Biochemist: A phenylalanine sits among the helical residues of this site on FliJ, a flagellar protein from Mizugakiibacter. We begin with two sequences.

Target: MSRRADSMGKAAELAGERAGSAGRRLAEQQRLLASGEAQLRELEHFRDEYAGTLQGGVDVRALLNHRQFLQRINEAIEHQRGVVQRQREALEQERIRWLAARSRAKALESVARRFQDADRRADERREQAQADERTQRPPAAPWSDEDG

Starting minibinder: MKEIKKLQKSKDYKELVKKIRKIIKKSDDPDQKVIKFLLKLGIRILENPNDPEDFAKVVEALRKFKKNPDDPDAQMDFLDYLLEVFKKQNEK

Here is the predicted structure of the unmutated complex.
């Protein structure tokens, strides 16, 4: 019983460590997505600000150059949107893995706590029974604690 | 990555970035909005480096652009280059 509680305690501890590792991977993927989204917002800001720079009365060549510049920026934006989408998908996968690892760790913690509580209650019953036997015998043998 | 950090600490790099940031802050002229955007994008790329060779090439491209920033062909060439590097930084 005591050995069983120790074994379950170690199993719960290992599962907790694995949940911690999964949490760190999730946090790293969150940082990657945030960076990708910030880069997308920066590209969109550049496009919007550049789109507002066209002055009235410009010739056809200036207008065509302005459109070509915007087209290049829009292509980069579409590429970055693809990157962000892949990062979102990767983040969802890490979230699923983390939730599974956390759930397993919680389940093992609960089982380990039940074994620890059962051991403690069994020890309390043994101590009470030993105390009861001592009160029924003549007082001739003092207790010993050399098991330490 | 150690090579990049050494380049980022160099006196030449720090002087370049300082001059570019001054240009970005000082220019309120509407005709220089394109120049500001290209300089900002270049600096942003250098702040998120993933390859020492590309870092050095972007620094060189910034130096060249800074010398002749009003040329529309130079602006387009620099944009095309910066966007190419930007895509590489975001690929897996």

Structural biologist: That residue is the target's Phe69, facing binder helices 3 and 5. Every structure and binding effect we discuss is computed, not measured.

Biochemist: What does Lys33→Ser/Asp80→Trp do to the binder?

Structural biologist: It is predicted to be deleterious, and the complex cannot be modelled reliably. Lys33, on helix 3, only grazes target Thr53, but Asp80, on helix 5, forms a salt bridge with target Arg72 that tryptophan cannot reproduce.

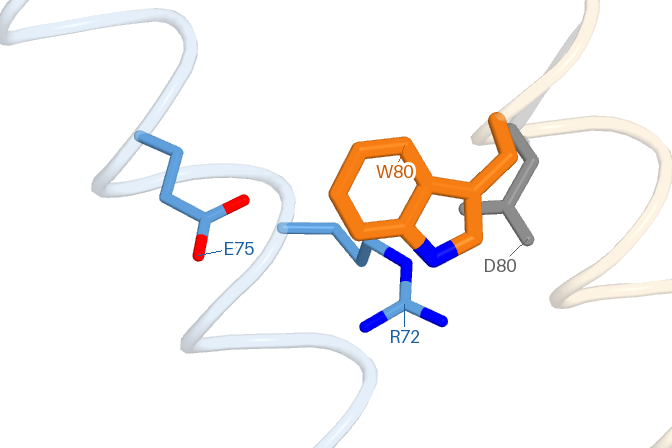
Asp80→Trp overlaid on the earlier pose near target Arg72 and Glu75, with the old side chain gray, the new one orange and target residues blue. The close-ups each come from a single predicted structure, whose polar contacts are dashed; a bond that most other predictions lack is treated as absent in the text.

Biochemist: And Val34→Lys/Arg44→Tyr/Met76→Leu?

Structural biologist: This is computed to be favorable and becomes the running best. On helix 3, Lys34 keeps valine's contacts with target Tyr50 and Phe69 and adds a hydrogen bond to Asn65, while Tyr44 trades a salt bridge with target Glu42 for packing against Gln39. On helix 5, Leu76 preserves methionine's contacts. No single mutation can be credited.

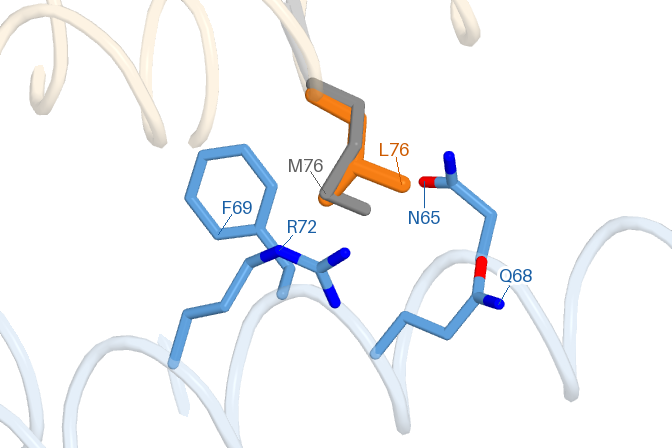
Met76→Leu beside target Asn65, Gln68, Phe69 and Arg72.

Biochemist: What about Lys34→Leu/Leu41→Phe/Phe86→His?

Structural biologist: The prediction is that it is harmful. Leu34 gives up target Tyr50 and Asn65, and binder Phe37 and Leu38 lose touch with Phe69. Those losses may outweigh Phe41 reaching target Ala76 and His86, on helix 5, hydrogen-bonding to Gln80.

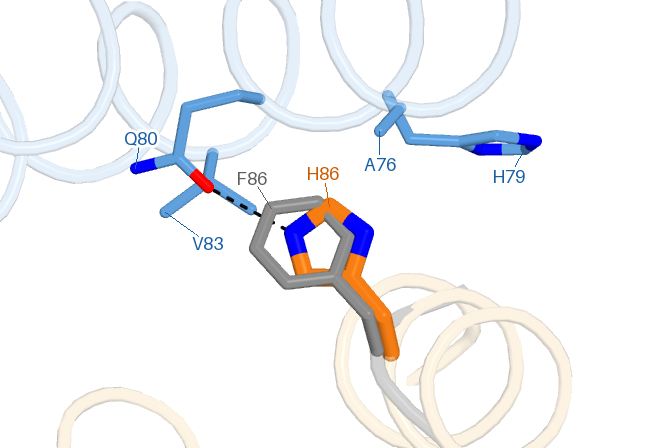
Phe86→His near target Ala76, His79 and Gln80, with the old binder overlaid on the new pose.

Biochemist: How does Glu84→Asp/Asn90→Asp fare?

Structural biologist: Predicted to be beneficial, it takes over as the running best. Neither helix 5 aspartate makes a lasting contact, and asparagine's contact with target Val83 disappears. The gain may be indirect, as binder Tyr44 now hydrogen-bonds to target Gln80 and the Phe86 backbone to His79.

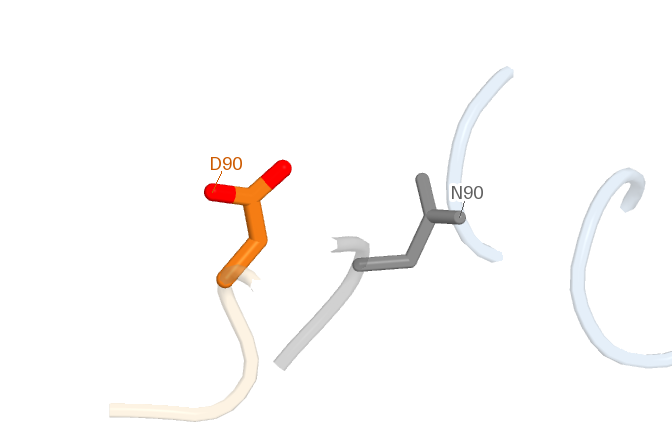
Asn90→Asp, with the old binder overlaid on the new pose and no target residue near enough to draw.

Biochemist: Tyr44→Ser/Phe86→Gln?

Structural biologist: That is predicted to be neutral, so it is not kept. Removing the rings costs contacts with target Gln80, Ala76 and His79. Perhaps in compensation, binder Leu79 reaches target Ile73 and Asp90 hydrogen-bonds to His79.

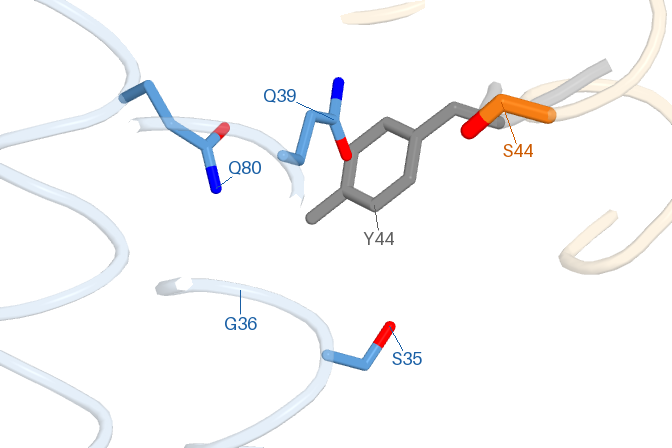
Tyr44→Ser beside target Ser35, Gly36, Gln39 and Gln80.

Biochemist: What comes of Leu41→Asn/Asn48→Gln/Leu83→Asp?

Structural biologist: It is predicted to be severely damaging, leaving no trustworthy pose. Binder Leu41 and the loop residue Asn48 hardly meet the target, whereas Leu83, on helix 5, rests against target Arg72 and Ala76. A charge in that nonpolar contact could be costly.

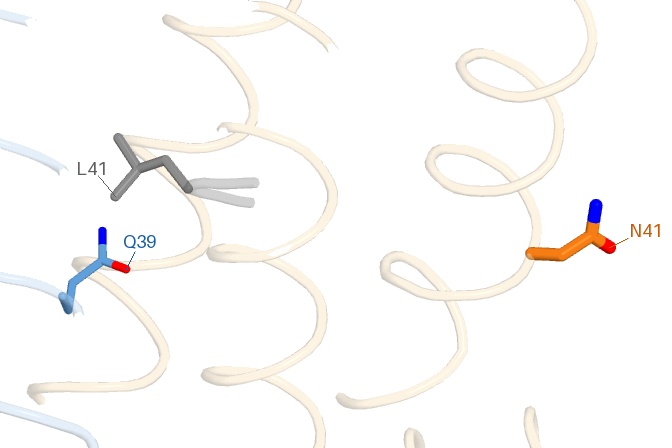
Leu41→Asn overlaid on the earlier pose near target Gln39.

Biochemist: And Leu41→Glu/Leu76→Lys/Glu91→Ala?

Structural biologist: The design is computed to be strongly unfavorable, with its placement unresolved. Binder Leu41 and Glu91 make little or no contact, so I suspect Lys76, which brings a positive charge to where leucine covers target Gln68 and Phe69, near Arg72.

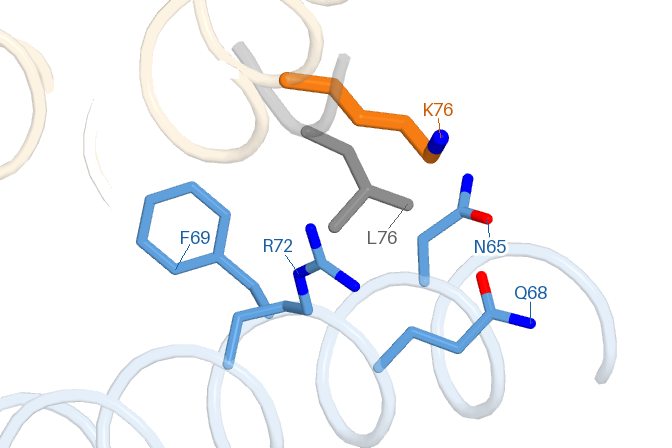
Leu76→Lys beside target Asn65, Gln68, Phe69 and Arg72.

Biochemist: What about Tyr44→Ser/Asp73→Gln/Phe86→Asn?

Structural biologist: It is predicted to be harmless, though no advance. Binder position 73, on helix 5, just brushes target Asn65 either way. The contacts of both rings again go while binder Leu79 gains target Ile73, suggesting that these aromatics are dispensable.

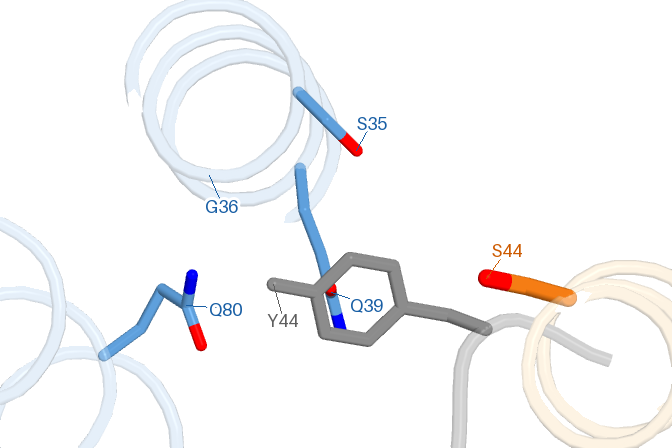
Tyr44→Ser near target Ser35, Gly36, Gln39 and Gln80.

Biochemist: Tyr44→His/Leu76→Val/Leu83→Asn?

Structural biologist: The set is predicted to be tolerated, and the running best stands. His44 keeps target Gln39 but loses Gln80, and Val76 still covers Gln68 and Phe69. Asn83 hydrogen-bonds to target Glu75 and the Arg72 backbone, so an uncharged polar group apparently fits there.

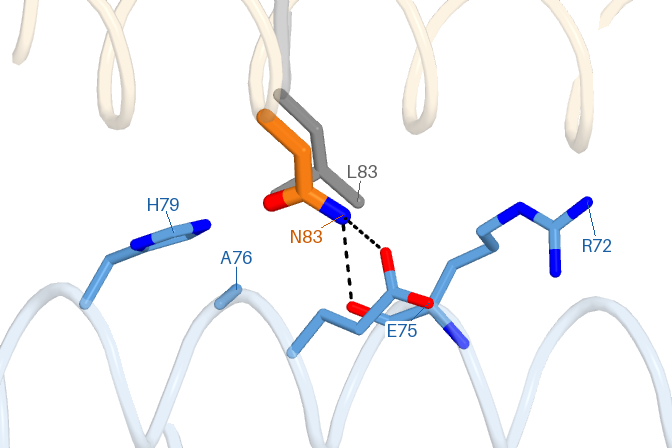
Leu83→Asn among target Arg72, Glu75, Ala76 and His79.

Biochemist: How does Lys33→Arg/Phe37→Lys/Gln75→Tyr do?

Structural biologist: It is predicted to be highly deleterious, and no dependable complex emerges. In the running best, Lys33 pairs with target Glu49, and Gln75 skims Phe69. Phe37, on helix 3, nestles among target Leu43, Phe46, Phe69 and Ile73, a greasy patch that probably cannot accommodate lysine's charge.

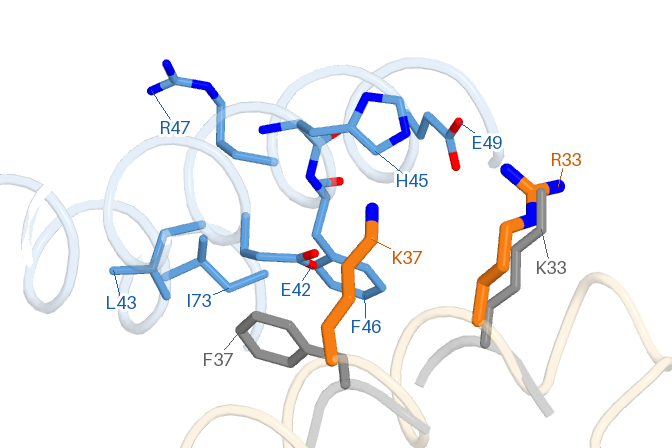
Phe37→Lys/Lys33→Arg overlaid on the earlier pose near target Leu43, Phe46, Glu49 and Ile73.

Biochemist: And Leu76→Phe/Leu79→His/Asp80→Gln?

Structural biologist: The computed effect is very unfavorable, with the binder's position uncertain. Both helix 5 leucines lie against target Phe69, and rings may fit that space poorly. Glutamine also removes the charge that pairs with target Arg72, so the cause is ambiguous.

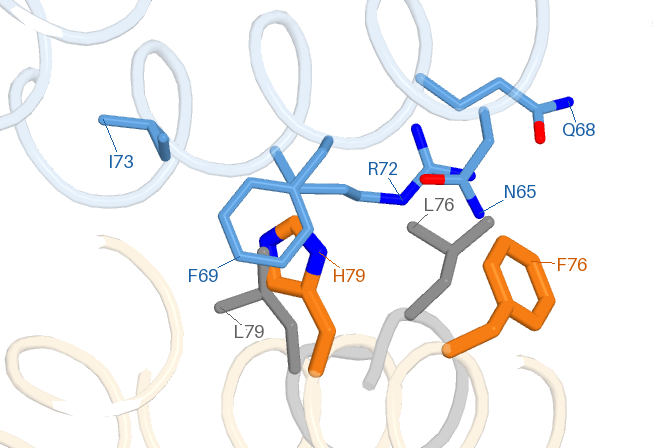
Leu79→His/Leu76→Phe overlaid on the earlier pose near target Gln68, Phe69, Arg72 and Ile73.

Biochemist: What happens with Lys33→Leu/Phe37→Leu/Lys87→Arg?

Structural biologist: That is predicted to be harmful. The pose shifts, and Leu37 keeps target Phe46 but leaves Leu43, Phe69 and Ile73 for Glu49 and Tyr50. Salt bridges from binder Lys33, Lys40 and Lys87 to target Glu49, Glu42 and Glu75 all vanish. Leucine may be too small to anchor helix 3.

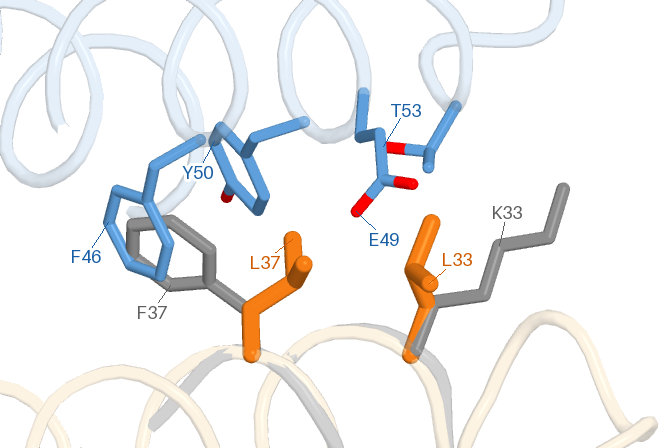
Phe37→Leu/Lys33→Leu near target Phe46, Glu49, Tyr50 and Thr53, with the old binder overlaid on the new pose.

Biochemist: Lys33→Arg/Phe37→Leu/Leu79→Tyr?

Structural biologist: Predicted to be very damaging, it yields no credible pose. Arginine retains the charge facing target Glu49, so the likelier trouble is around target Phe69, where one binder side chain shrinks and another grows.

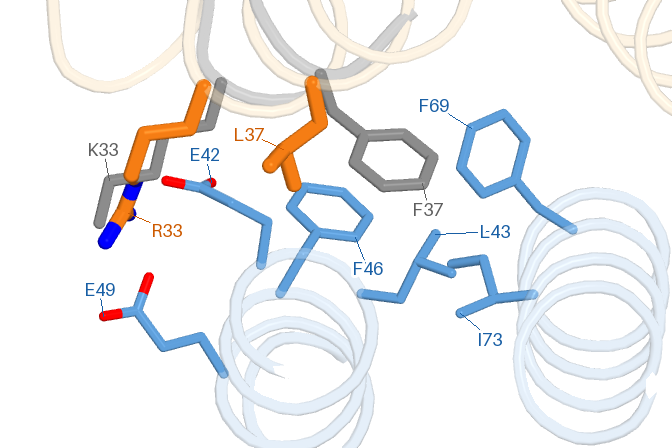
Phe37→Leu/Lys33→Arg overlaid on the earlier pose near target Phe46, Glu49, Phe69 and Ile73.

Biochemist: What about Lys33→Val/Lys34→Met/Phe86→Val?

Structural biologist: It is predicted to be strongly deleterious, and the docking is unreliable. Other designs tolerate losing Phe86, which points tentatively to the lysines. Their replacements can neither pair with target Glu49 nor offer an amino group to Asn65. Valine is also a poor helix former.

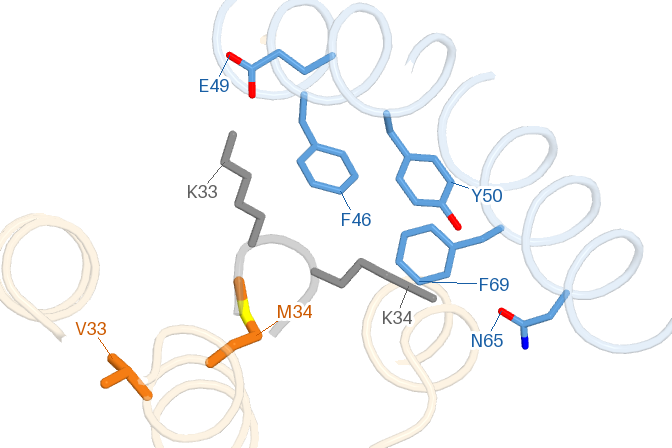
Lys34→Met/Lys33→Val overlaid on the earlier pose near target Glu49, Tyr50, Asn65 and Phe69.

Biochemist: And Asp80→Ser/Leu83→Val/Phe86→Gln?

Structural biologist: This is predicted to be advantageous and is the new running best. Ser80 swaps the salt bridge with target Arg72 for hydrogen bonds. Val83 stays against Arg72, Gln86 stays against His79, and both release Ala76. Binder Asp90 gains a hydrogen bond to target His79. Smaller side chains may seat helix 5 better, even though binder Lys87 nears Arg72's like charge and Phe37 leaves Phe69.

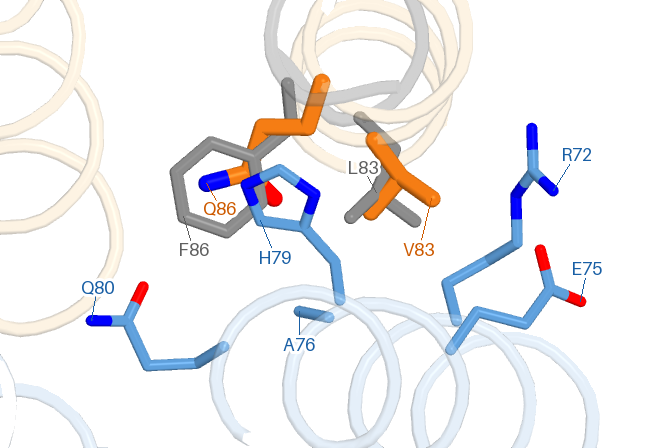
Phe86→Gln/Leu83→Val beside target Arg72, Glu75, Ala76, His79 and Gln80.

Biochemist: How about Lys40→Arg/Ile43→Leu?

Structural biologist: The pair is predicted to be neutral and is not carried forward. On helix 3, arginine preserves lysine's salt bridge to target Glu42, and position 43 stays clear of the target.

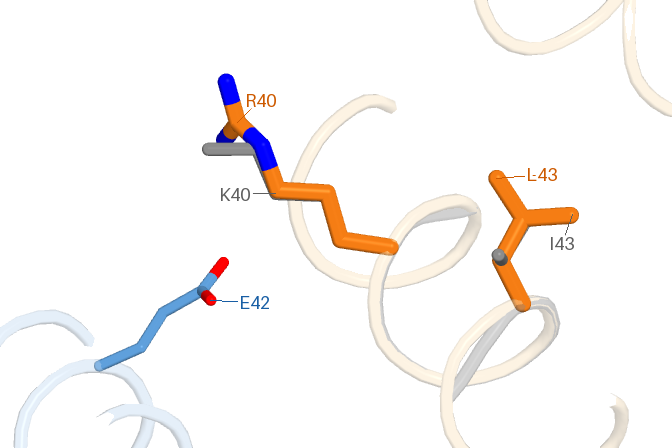
Lys40→Arg/Ile43→Leu near target Glu42.

Biochemist: Leu76→Ser/Leu79→Trp/Asp90→Gln?

Structural biologist: That is computed to be highly unfavorable, with no well-defined complex. Serine probably covers too little of target Phe69, while tryptophan may crowd it. Glutamine also cannot keep the salt bridge that Asp90 now makes with target Arg86. Any of these could matter.

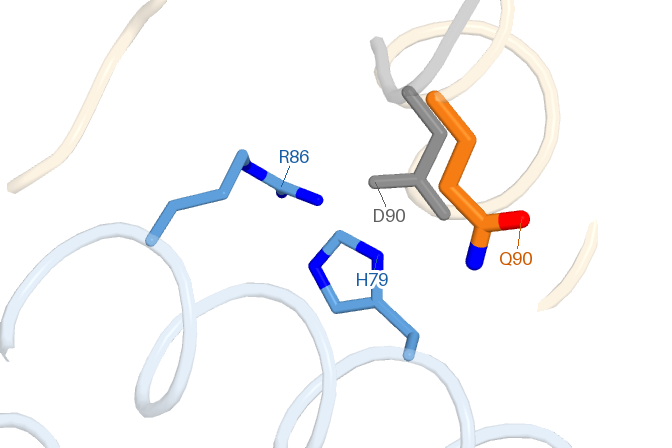
Asp90→Gln overlaid on the earlier pose near target His79 and Arg86.

Biochemist: What does Lys40→Arg/Leu41→Gln/Arg63→Lys do?

Structural biologist: It is predicted to be tolerated, without displacing the running best. Arg40 holds target Glu42, and position 63, on helix 4, is away from the interface. Gln41 turns a glancing contact with target Gln39 into a hydrogen bond, perhaps offset by binder Phe37 losing Ile73.

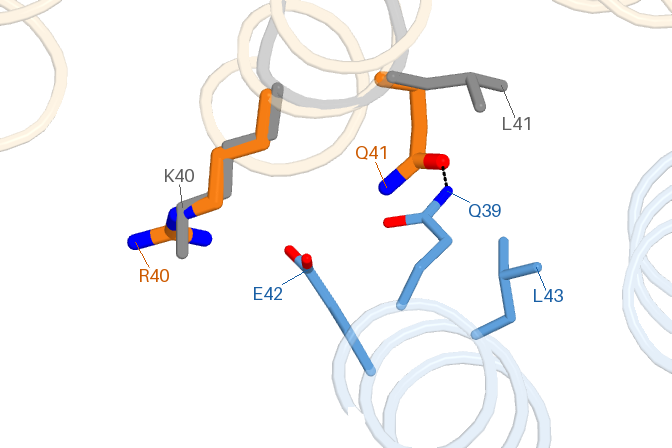
Leu41→Gln/Lys40→Arg beside target Gln39, Glu42 and Leu43.

Biochemist: And Leu41→Gln/Lys57→Ala?

Structural biologist: Its predicted effect is neutral, so it is set aside. Position 57, on helix 4, makes no persistent contact. Gln41 again bonds to target Gln39 while binder Phe37 loses Ile73, suggesting an even trade.

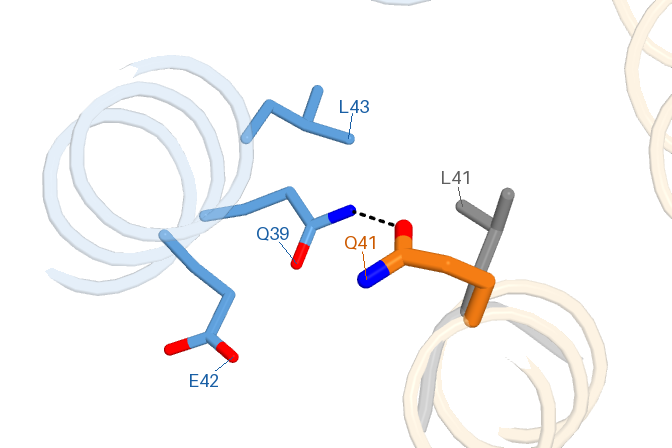
Leu41→Gln beside target Gln39, Glu42 and Leu43.

Biochemist: Which design comes out on top?

Structural biologist: The one carrying Val34→Lys/Arg44→Tyr/Met76→Leu/Asp80→Ser/Leu83→Val/Glu84→Asp/Phe86→Gln/Asn90→Asp. It is predicted to be far more favorable than the start, with a confidently modelled interface.

Its sequence: MKEIKKLQKSKDYKELVKKIRKIIKKSDDPDQKKIKFLLKLGIYILENPNDPEDFAKVVEALRKFKKNPDDPDAQLDFLSYLVDVQKKQDEK

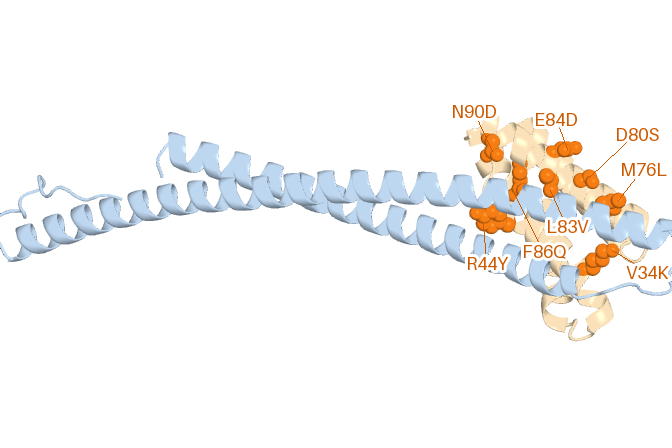
The final complex, with the target pale blue, the binder pale orange and side chains that differ from the start as orange spheres.

Biochemist: So what does this target want from a binder?

Structural biologist: The predictions favor a nonpolar core, with binder Phe37 against target Leu43, Phe46 and Ile73, and Leu38, Leu79 and a medium aliphatic residue at 76 around Phe69. Binder Lys34 adds its long chain against target Tyr50 and Phe69.

Around that core they favor complementary charges: binder Lys33 with target Glu49, lysine or arginine at 40 with Glu42, Lys87 with Glu75, Asp84 with Arg72, and Asp90 with Arg86. Small, uncharged Ser80 and Val83 suit target Arg72, while binder positions 44 and 86 accept several polar side chains.

They disfavor replacing binder Phe37 or the lysines at 33 and 34, putting rings at 79, placing lysine, serine or phenylalanine at 76, and introducing aspartate at 83. Since these mutations always come in groups, each preference is an inference.